# Designing an antibody Fv against glycine cleavage system protein H

The starting design is an antibody Fv that sits across a helix and the neighbouring strands and loop of glycine cleavage system protein H from Oceanobacillus halophilus. All structures and binding effects here are computed rather than measured.

Target sequence: MKLDWRGCMVRDNWKVTGDGLWIAKTMKGCRIGFTPKVVAKMGNIRFMELLTIGEIEEGEPLLIVETLKAVHEISVPISGEIVSINKKVFESPELLTDQAWIIQMTNVKDMEYQKLPDYKQVEWQIG

Starting design: VH: EVKLLESGGGLVQPGGSLKLSCAASGFTVSDYDMNWVRQAPGKGLEWIGEIDGDDGYTNYTPSLKDKFIISRDNAKNTLYLQMIKVRSEDTALYYCVRLIFSKFPLDSWGQGTLVTVSA VL: QAVVTQESALTTSPGETVTLTCRSSTGAVTRAHRANWVQEKPDHLFTGLIGGKNKRVPGVPARFSGSLIGDKAALTITGAQTEDEAIYFCALNRGLRWVFGGGTKLTVL

Numbering is sequential along each chain. Binder residues are labelled heavy or light, and all others belong to the target.

On the helix, heavy Asp33, Glu50 and Asp52 form salt bridges with Lys87, while light Arg97 pairs with Glu91. Heavy Phe101 lies against Leu50, Ile53 and the strand from Val83 to Ile85. Light Ala32, Arg34 and Lys53 meet the loop from Leu51 to Glu55.

## Variant 1

Is heavy Thr58Ile/Phe101Lys/Ser102Trp predicted to be a poorer binder than the starting design?

Result: Yes, a poorer one. In CDR-H3, heavy Lys101 only grazes the strand that the phenylalanine covered. Heavy Trp102 still rests on Val83 but loses the serine's hydrogen bond to Glu81, and heavy position 58 makes no lasting contact either way. Light Lys53 and Lys55 also lose their salt bridges to Glu60 and Glu55. Any of these losses may contribute.

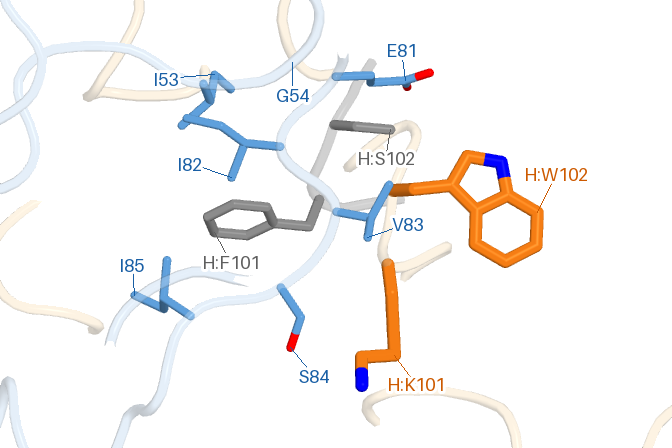
Heavy Ser102Trp and Phe101Lys near Glu81 and Val83, with old side chains gray, new ones orange and target residues blue. In every panel, a dashed line is a polar contact in that particular model; a bond that most other predictions lack is treated as absent in the text.

## Variant 2

Is heavy Asp52Glu with light Arg94Phe/Arg97Phe predicted to be neutral for binding?

Result: No, it is strongly detrimental, and no reliable pose emerges. The CDR-L3 arginines paired with Glu49 and Glu91, which uncharged phenylalanines cannot do. Heavy Glu52 keeps its charge, but its extra length may fit Lys87 less well.

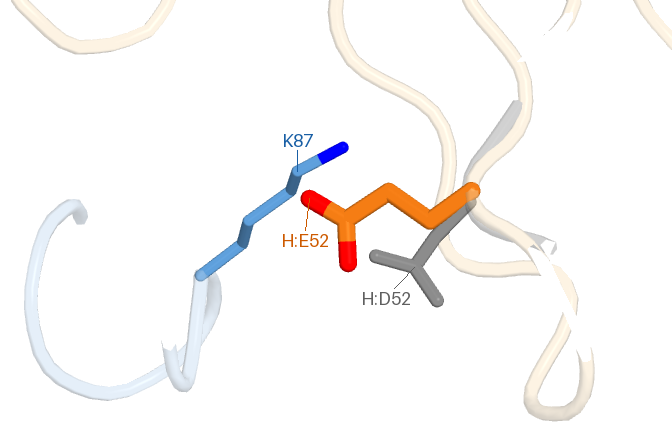
Heavy Asp52Glu beside Lys87, overlaid on the earlier design's pose.

## Variant 3

Is heavy Asp33Lys/Glu50Asp/Phe101Asn expected to keep, gain or lose binding?

Result: It is likely to lose a great deal, and its placement is uncertain. Heavy Lys33 puts a positive charge where an acid paired with Lys87, and heavy Asp50 has less reach toward that lysine. Heavy Asn101 also gives up the aromatic ring that covered the strand.

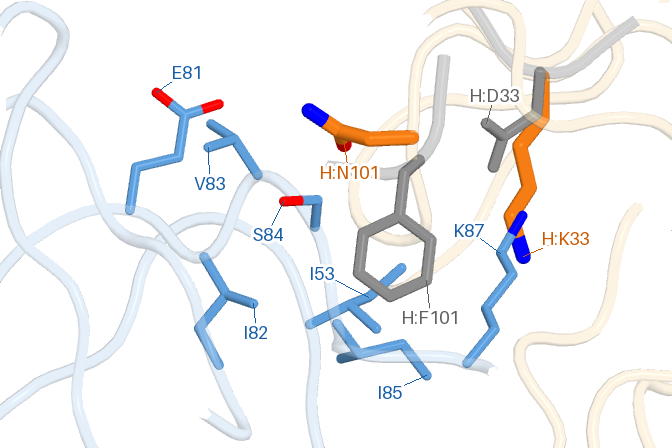
Heavy Phe101Asn and Asp33Lys near Val83 and Lys87, overlaid on the earlier design's pose.

## Variant 4

Should heavy Asp55Ala with light Arg34Lys/Lys53Glu be considered a downgrade in predicted binding?

Result: Yes, a large one, with no dependable pose. Light Lys53 hydrogen-bonded to the target loop and paired with Glu60, so a glutamate there could be repelled. The variant also alters light Arg34, which lay against Ile53, and heavy Asp55, which brushed Lys88.

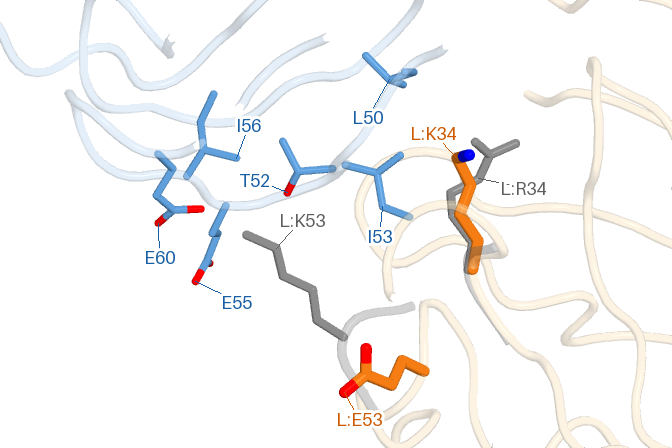
Light Lys53Glu and Arg34Lys near Ile53, Glu55 and Glu60, overlaid on the earlier design's pose.

## Variant 5

Is heavy Asn59His/Pro105Glu with light Arg31Lys predicted to disrupt association with the target?

Result: No, association is promoted, and this becomes the best design so far. The substituted residues themselves explain little. Heavy His59 skims Lys87 as well as Glu91, heavy position 105 stays out of steady contact, and light Lys31 loses the arginine's faint touch on Leu51.

Elsewhere, heavy Phe104 and light Lys53 settle against Ile53, and light Arg34 hydrogen-bonds to the Leu50 backbone. Better seating around Ile53 may outweigh what is lost, including light Ala32's packing on Leu51 and light Lys53's bond to Thr52.

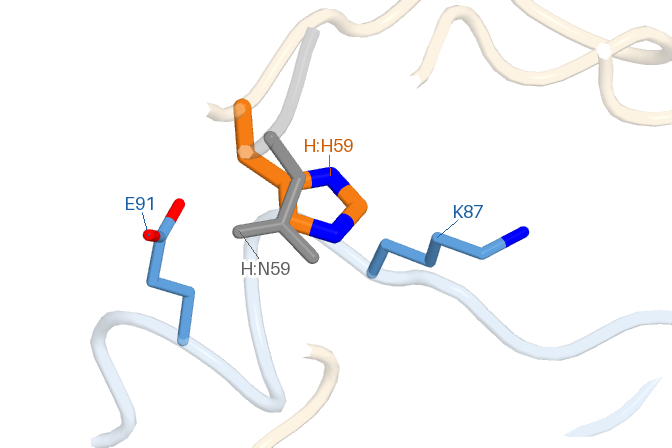
Heavy Asn59His beside Lys87 and Glu91.

## Variant 6

Is heavy Gly53Ala/Phe101Lys with light Leu96Pro predicted to bind more poorly than the best design so far?

Result: No, it is a better binder, and its substitutions are carried forward. The pose shifts. Light Pro96 lies against Lys87, Phe90 and Glu91, whereas the leucine in variant 5 reached only Lys87. Heavy Phe104 extends to Val83, and light Lys31 now rests on Thr52 and bonds to the Glu55 backbone. Light Arg34 and Lys53 give up their backbone bonds to Leu50 and Ile53.

Heavy Ala53 has no lasting contact, and heavy Lys101 trades strand packing for a position near the like-charged Lys87. Phe101Lys also appeared in variant 1, so the gain plausibly comes from the overall fit rather than from that lysine.

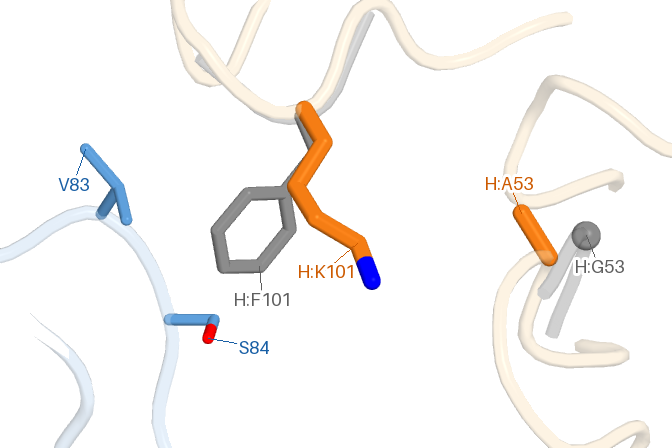
Heavy Phe101Lys and Gly53Ala shown with Val83 and Ser84, with the old binder overlaid on the new pose.

## Variant 7

Is heavy Asp52Val/Tyr57Gly with light Arg34Ser a neutral change for predicted binding?

Result: No, it is highly detrimental, leaving the pose unresolved. In CDR-H2, valine cannot form the salt bridge to Lys87, and glycine removes the ring that lay across Lys87 and Lys88. Light Ser34 is probably too short to cover Ile53 as arginine did.

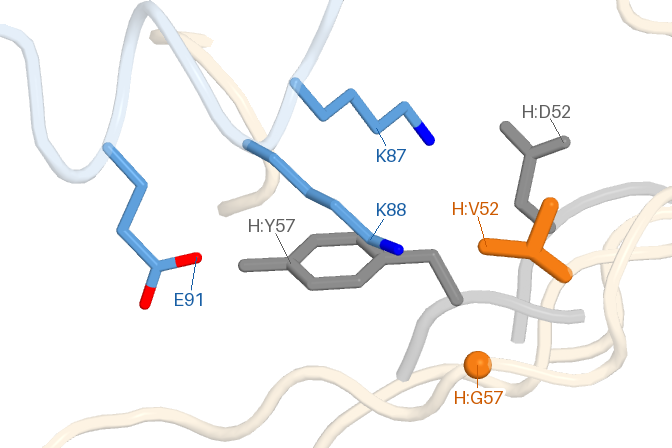
Heavy Tyr57Gly and Asp52Val near Lys87, Lys88 and Glu91.

## Variant 8

Would heavy Asp33Tyr/Glu50Asp/Tyr57Asp be expected to keep, gain or lose binding?

Result: A large loss is likely, and no trustworthy pose is found. One acidic partner of Lys87 is removed, another is shortened, and the ring against Lys87 and Lys88 disappears. The new acid at heavy position 57 does not make up for this, suggesting that placement matters as well as charge.

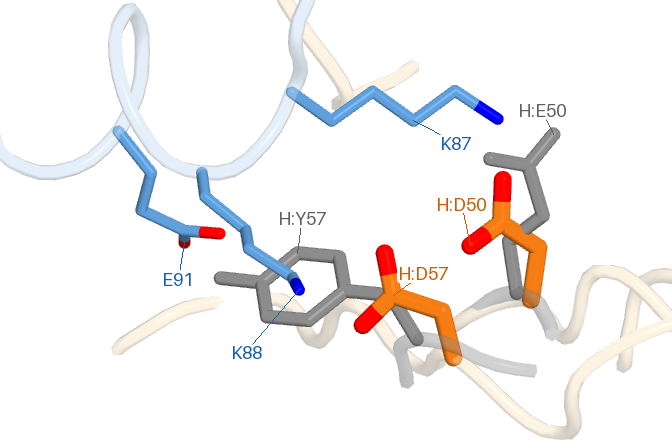
Heavy Tyr57Asp and Glu50Asp near Lys87, Lys88 and Glu91, overlaid on the earlier design's pose.

## Variant 9

Is heavy Lys101Tyr with light Arg34Ser/Arg97Tyr a predicted downgrade from the best design so far?

Result: Yes, a downgrade. Heavy Tyr101 removes the like charge near Lys87 and rests on Ser84, which looks helpful. However, light Ser34 scarcely reaches Ile53, light Tyr97 meets Glu91 with a hydrogen bond and packing in place of a salt bridge, and light Lys31 stops packing on Thr52. These losses probably dominate.

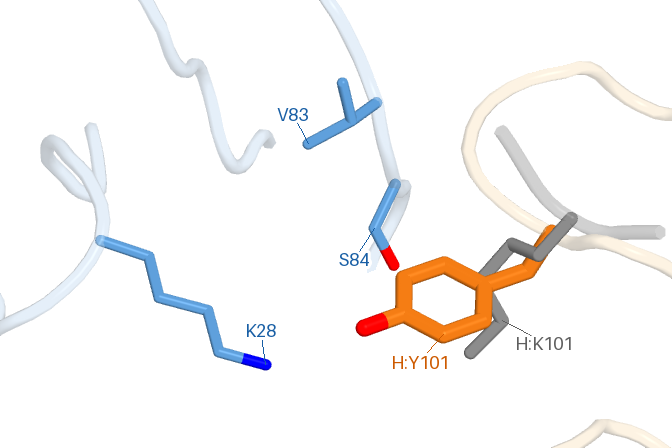
Heavy Lys101Tyr near Lys28, Val83 and Ser84.

## Variant 10

Does heavy Ala53Gly/Asp55Pro with light Ala32Ser disrupt the modelled association?

Result: Yes, severely, and no convincing pose remains. In the best design so far, heavy Asp55 forms a salt bridge with Lys88. Proline removes that charge and may distort CDR-H2, while heavy Gly53 could loosen it. Light Ser32 adds a hydroxyl where alanine nestled against Leu50, Leu51 and Thr52.

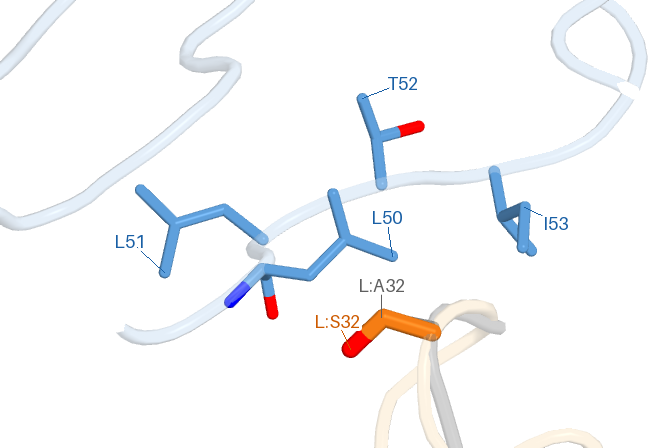
Light Ala32Ser beside Leu50 through Ile53, overlaid on the earlier design's pose.

## Variant 11

Is heavy Asp33Arg/Asp52Glu/Phe104Leu predicted to be a poorer binder than the best design so far?

Result: Yes, far poorer, with no reliable placement. Heavy Arg33 would set a positive charge against Lys87, and heavy Glu52 lengthens another of its partners. Heavy Leu104 remains hydrophobic but may cover Ile53 and Val83 less fully than phenylalanine.

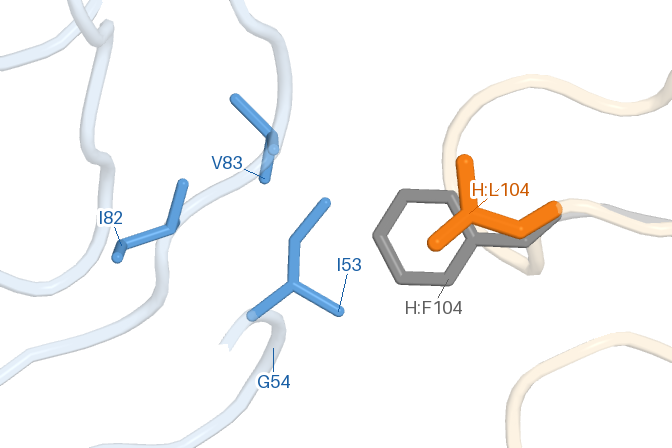
Heavy Phe104Leu near Ile53 and Val83, overlaid on the earlier design's pose.

## Variant 12

Is heavy Asp55Gly with light Lys31Arg/Arg34Leu expected to be neutral for binding?

Result: No, it is very detrimental, and the pose is uncertain. Glycine cannot pair with Lys88. In CDR-L1, arginine may not reproduce the lysine's fit against Thr52 and the Glu55 backbone, and leucine has less reach toward Ile53.

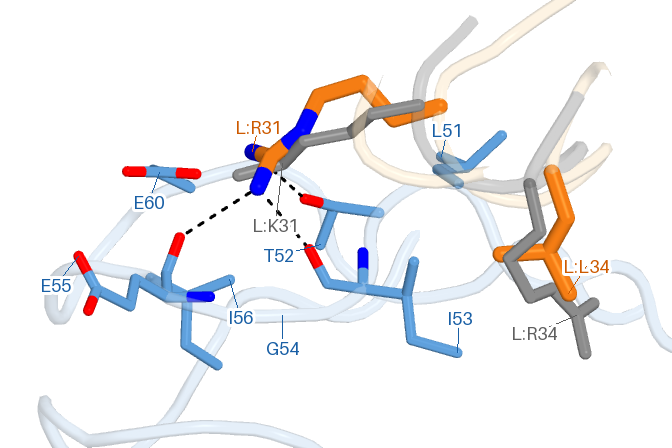
Light Lys31Arg and Arg34Leu near Thr52, Ile53 and Glu55.

## Variant 13

Is heavy His59Asn with light Ala32Ser/Arg97Tyr expected to keep, gain or lose binding?

Result: It is likely to lose much of it. Heavy Asn59 only brushes Lys87, where histidine packed, and light Tyr97 again replaces the Glu91 salt bridge with an uncharged contact. Light Ser32 stays against Leu51 and Thr52 and gains a hydrogen bond to the Leu50 backbone. These modest changes do not fully explain so large a drop.

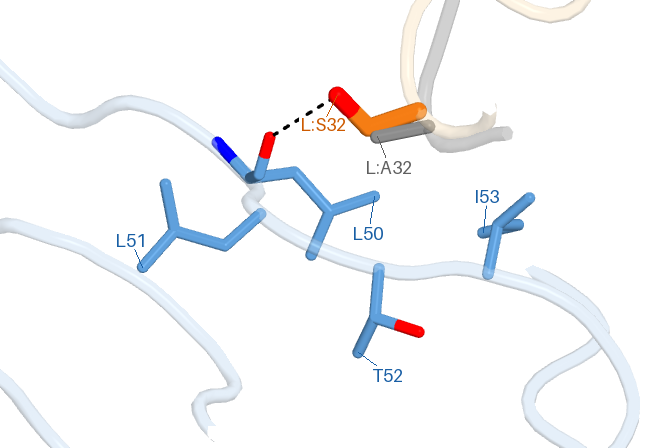
Light Ala32Ser beside Leu50, Leu51, Thr52 and Ile53.

## Variant 14

Should heavy Asp33Ser with light Thr30Leu/Lys31Trp be considered a downgrade in predicted binding?

Result: Yes, a major one, without a credible pose. Heavy Ser33 lacks the charge to pair with Lys87. Bulky light Trp31 lacks the amino group suited to bonding with the Glu55 backbone, and light Leu30 enlarges a residue that only skimmed Leu51.

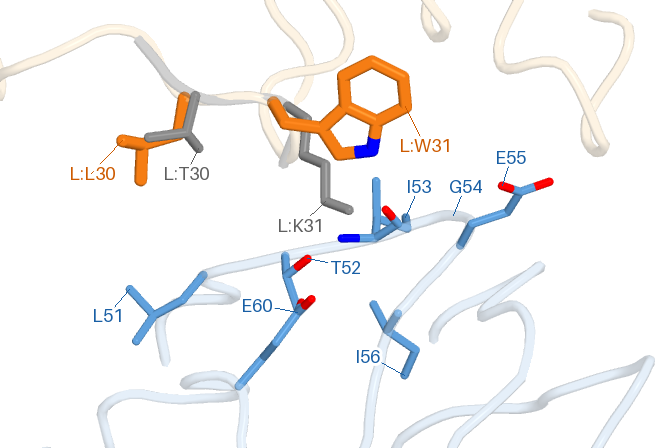
Light Lys31Trp and Thr30Leu near Leu51, Thr52 and Glu55, overlaid on the earlier design's pose.

## The final design

Variant 6 is the best overall, carrying heavy Gly53Ala/Asn59His/Phe101Lys/Pro105Glu and light Arg31Lys/Leu96Pro. It is predicted to bind far better than the starting design, with a confidently modelled interface.

Final sequence: VH: EVKLLESGGGLVQPGGSLKLSCAASGFTVSDYDMNWVRQAPGKGLEWIGEIDADDGYTHYTPSLKDKFIISRDNAKNTLYLQMIKVRSEDTALYYCVRLIKSKFELDSWGQGTLVTVSA VL: QAVVTQESALTTSPGETVTLTCRSSTGAVTKAHRANWVQEKPDHLFTGLIGGKNKRVPGVPARFSGSLIGDKAALTITGAQTEDEAIYFCALNRGPRWVFGGGTKLTVL

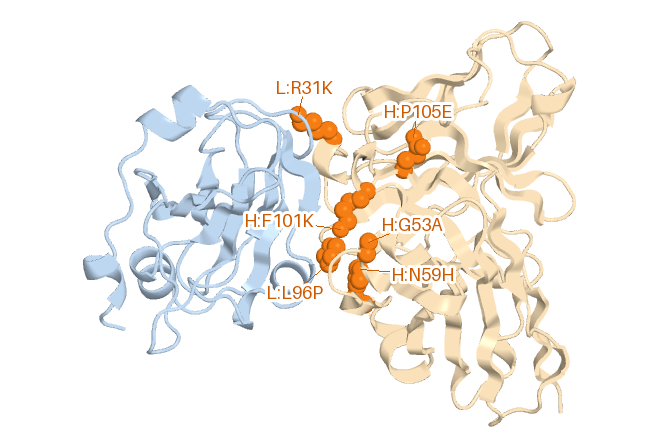
The final complex, with the target pale blue, the binder pale orange and side chains that differ from the start as orange spheres.

## What this target wants

Every variant combines substitutions, so preferences at single positions are inferences.

On the helix, the predictions favor acids around the lysines: heavy Asp33, Glu50 and Asp52 for Lys87, and heavy Asp55 for Lys88. Every variant altering one of these is predicted to bind far worse. The rings of heavy Tyr57 and His59 and light Pro96 pack against this region, while light Arg97 supplies a positive charge for Glu91.

Along the loop and strands, the predictions favor aromatic heavy Phe104 against Ile53 and Val83, long light Arg34 against Ile53, and small light Ala32 beside Leu50 and Leu51. Light Lys31 reaches the Glu55 backbone, and light Lys53 ends up paired with Glu81. Heavy position 101 can do without an aromatic ring in the final pose.

The changes to avoid are removing, reversing or resizing the acids around Lys87 and Lys88, stripping the ring from heavy Tyr57, shortening light Arg34, and neutralizing light Arg97.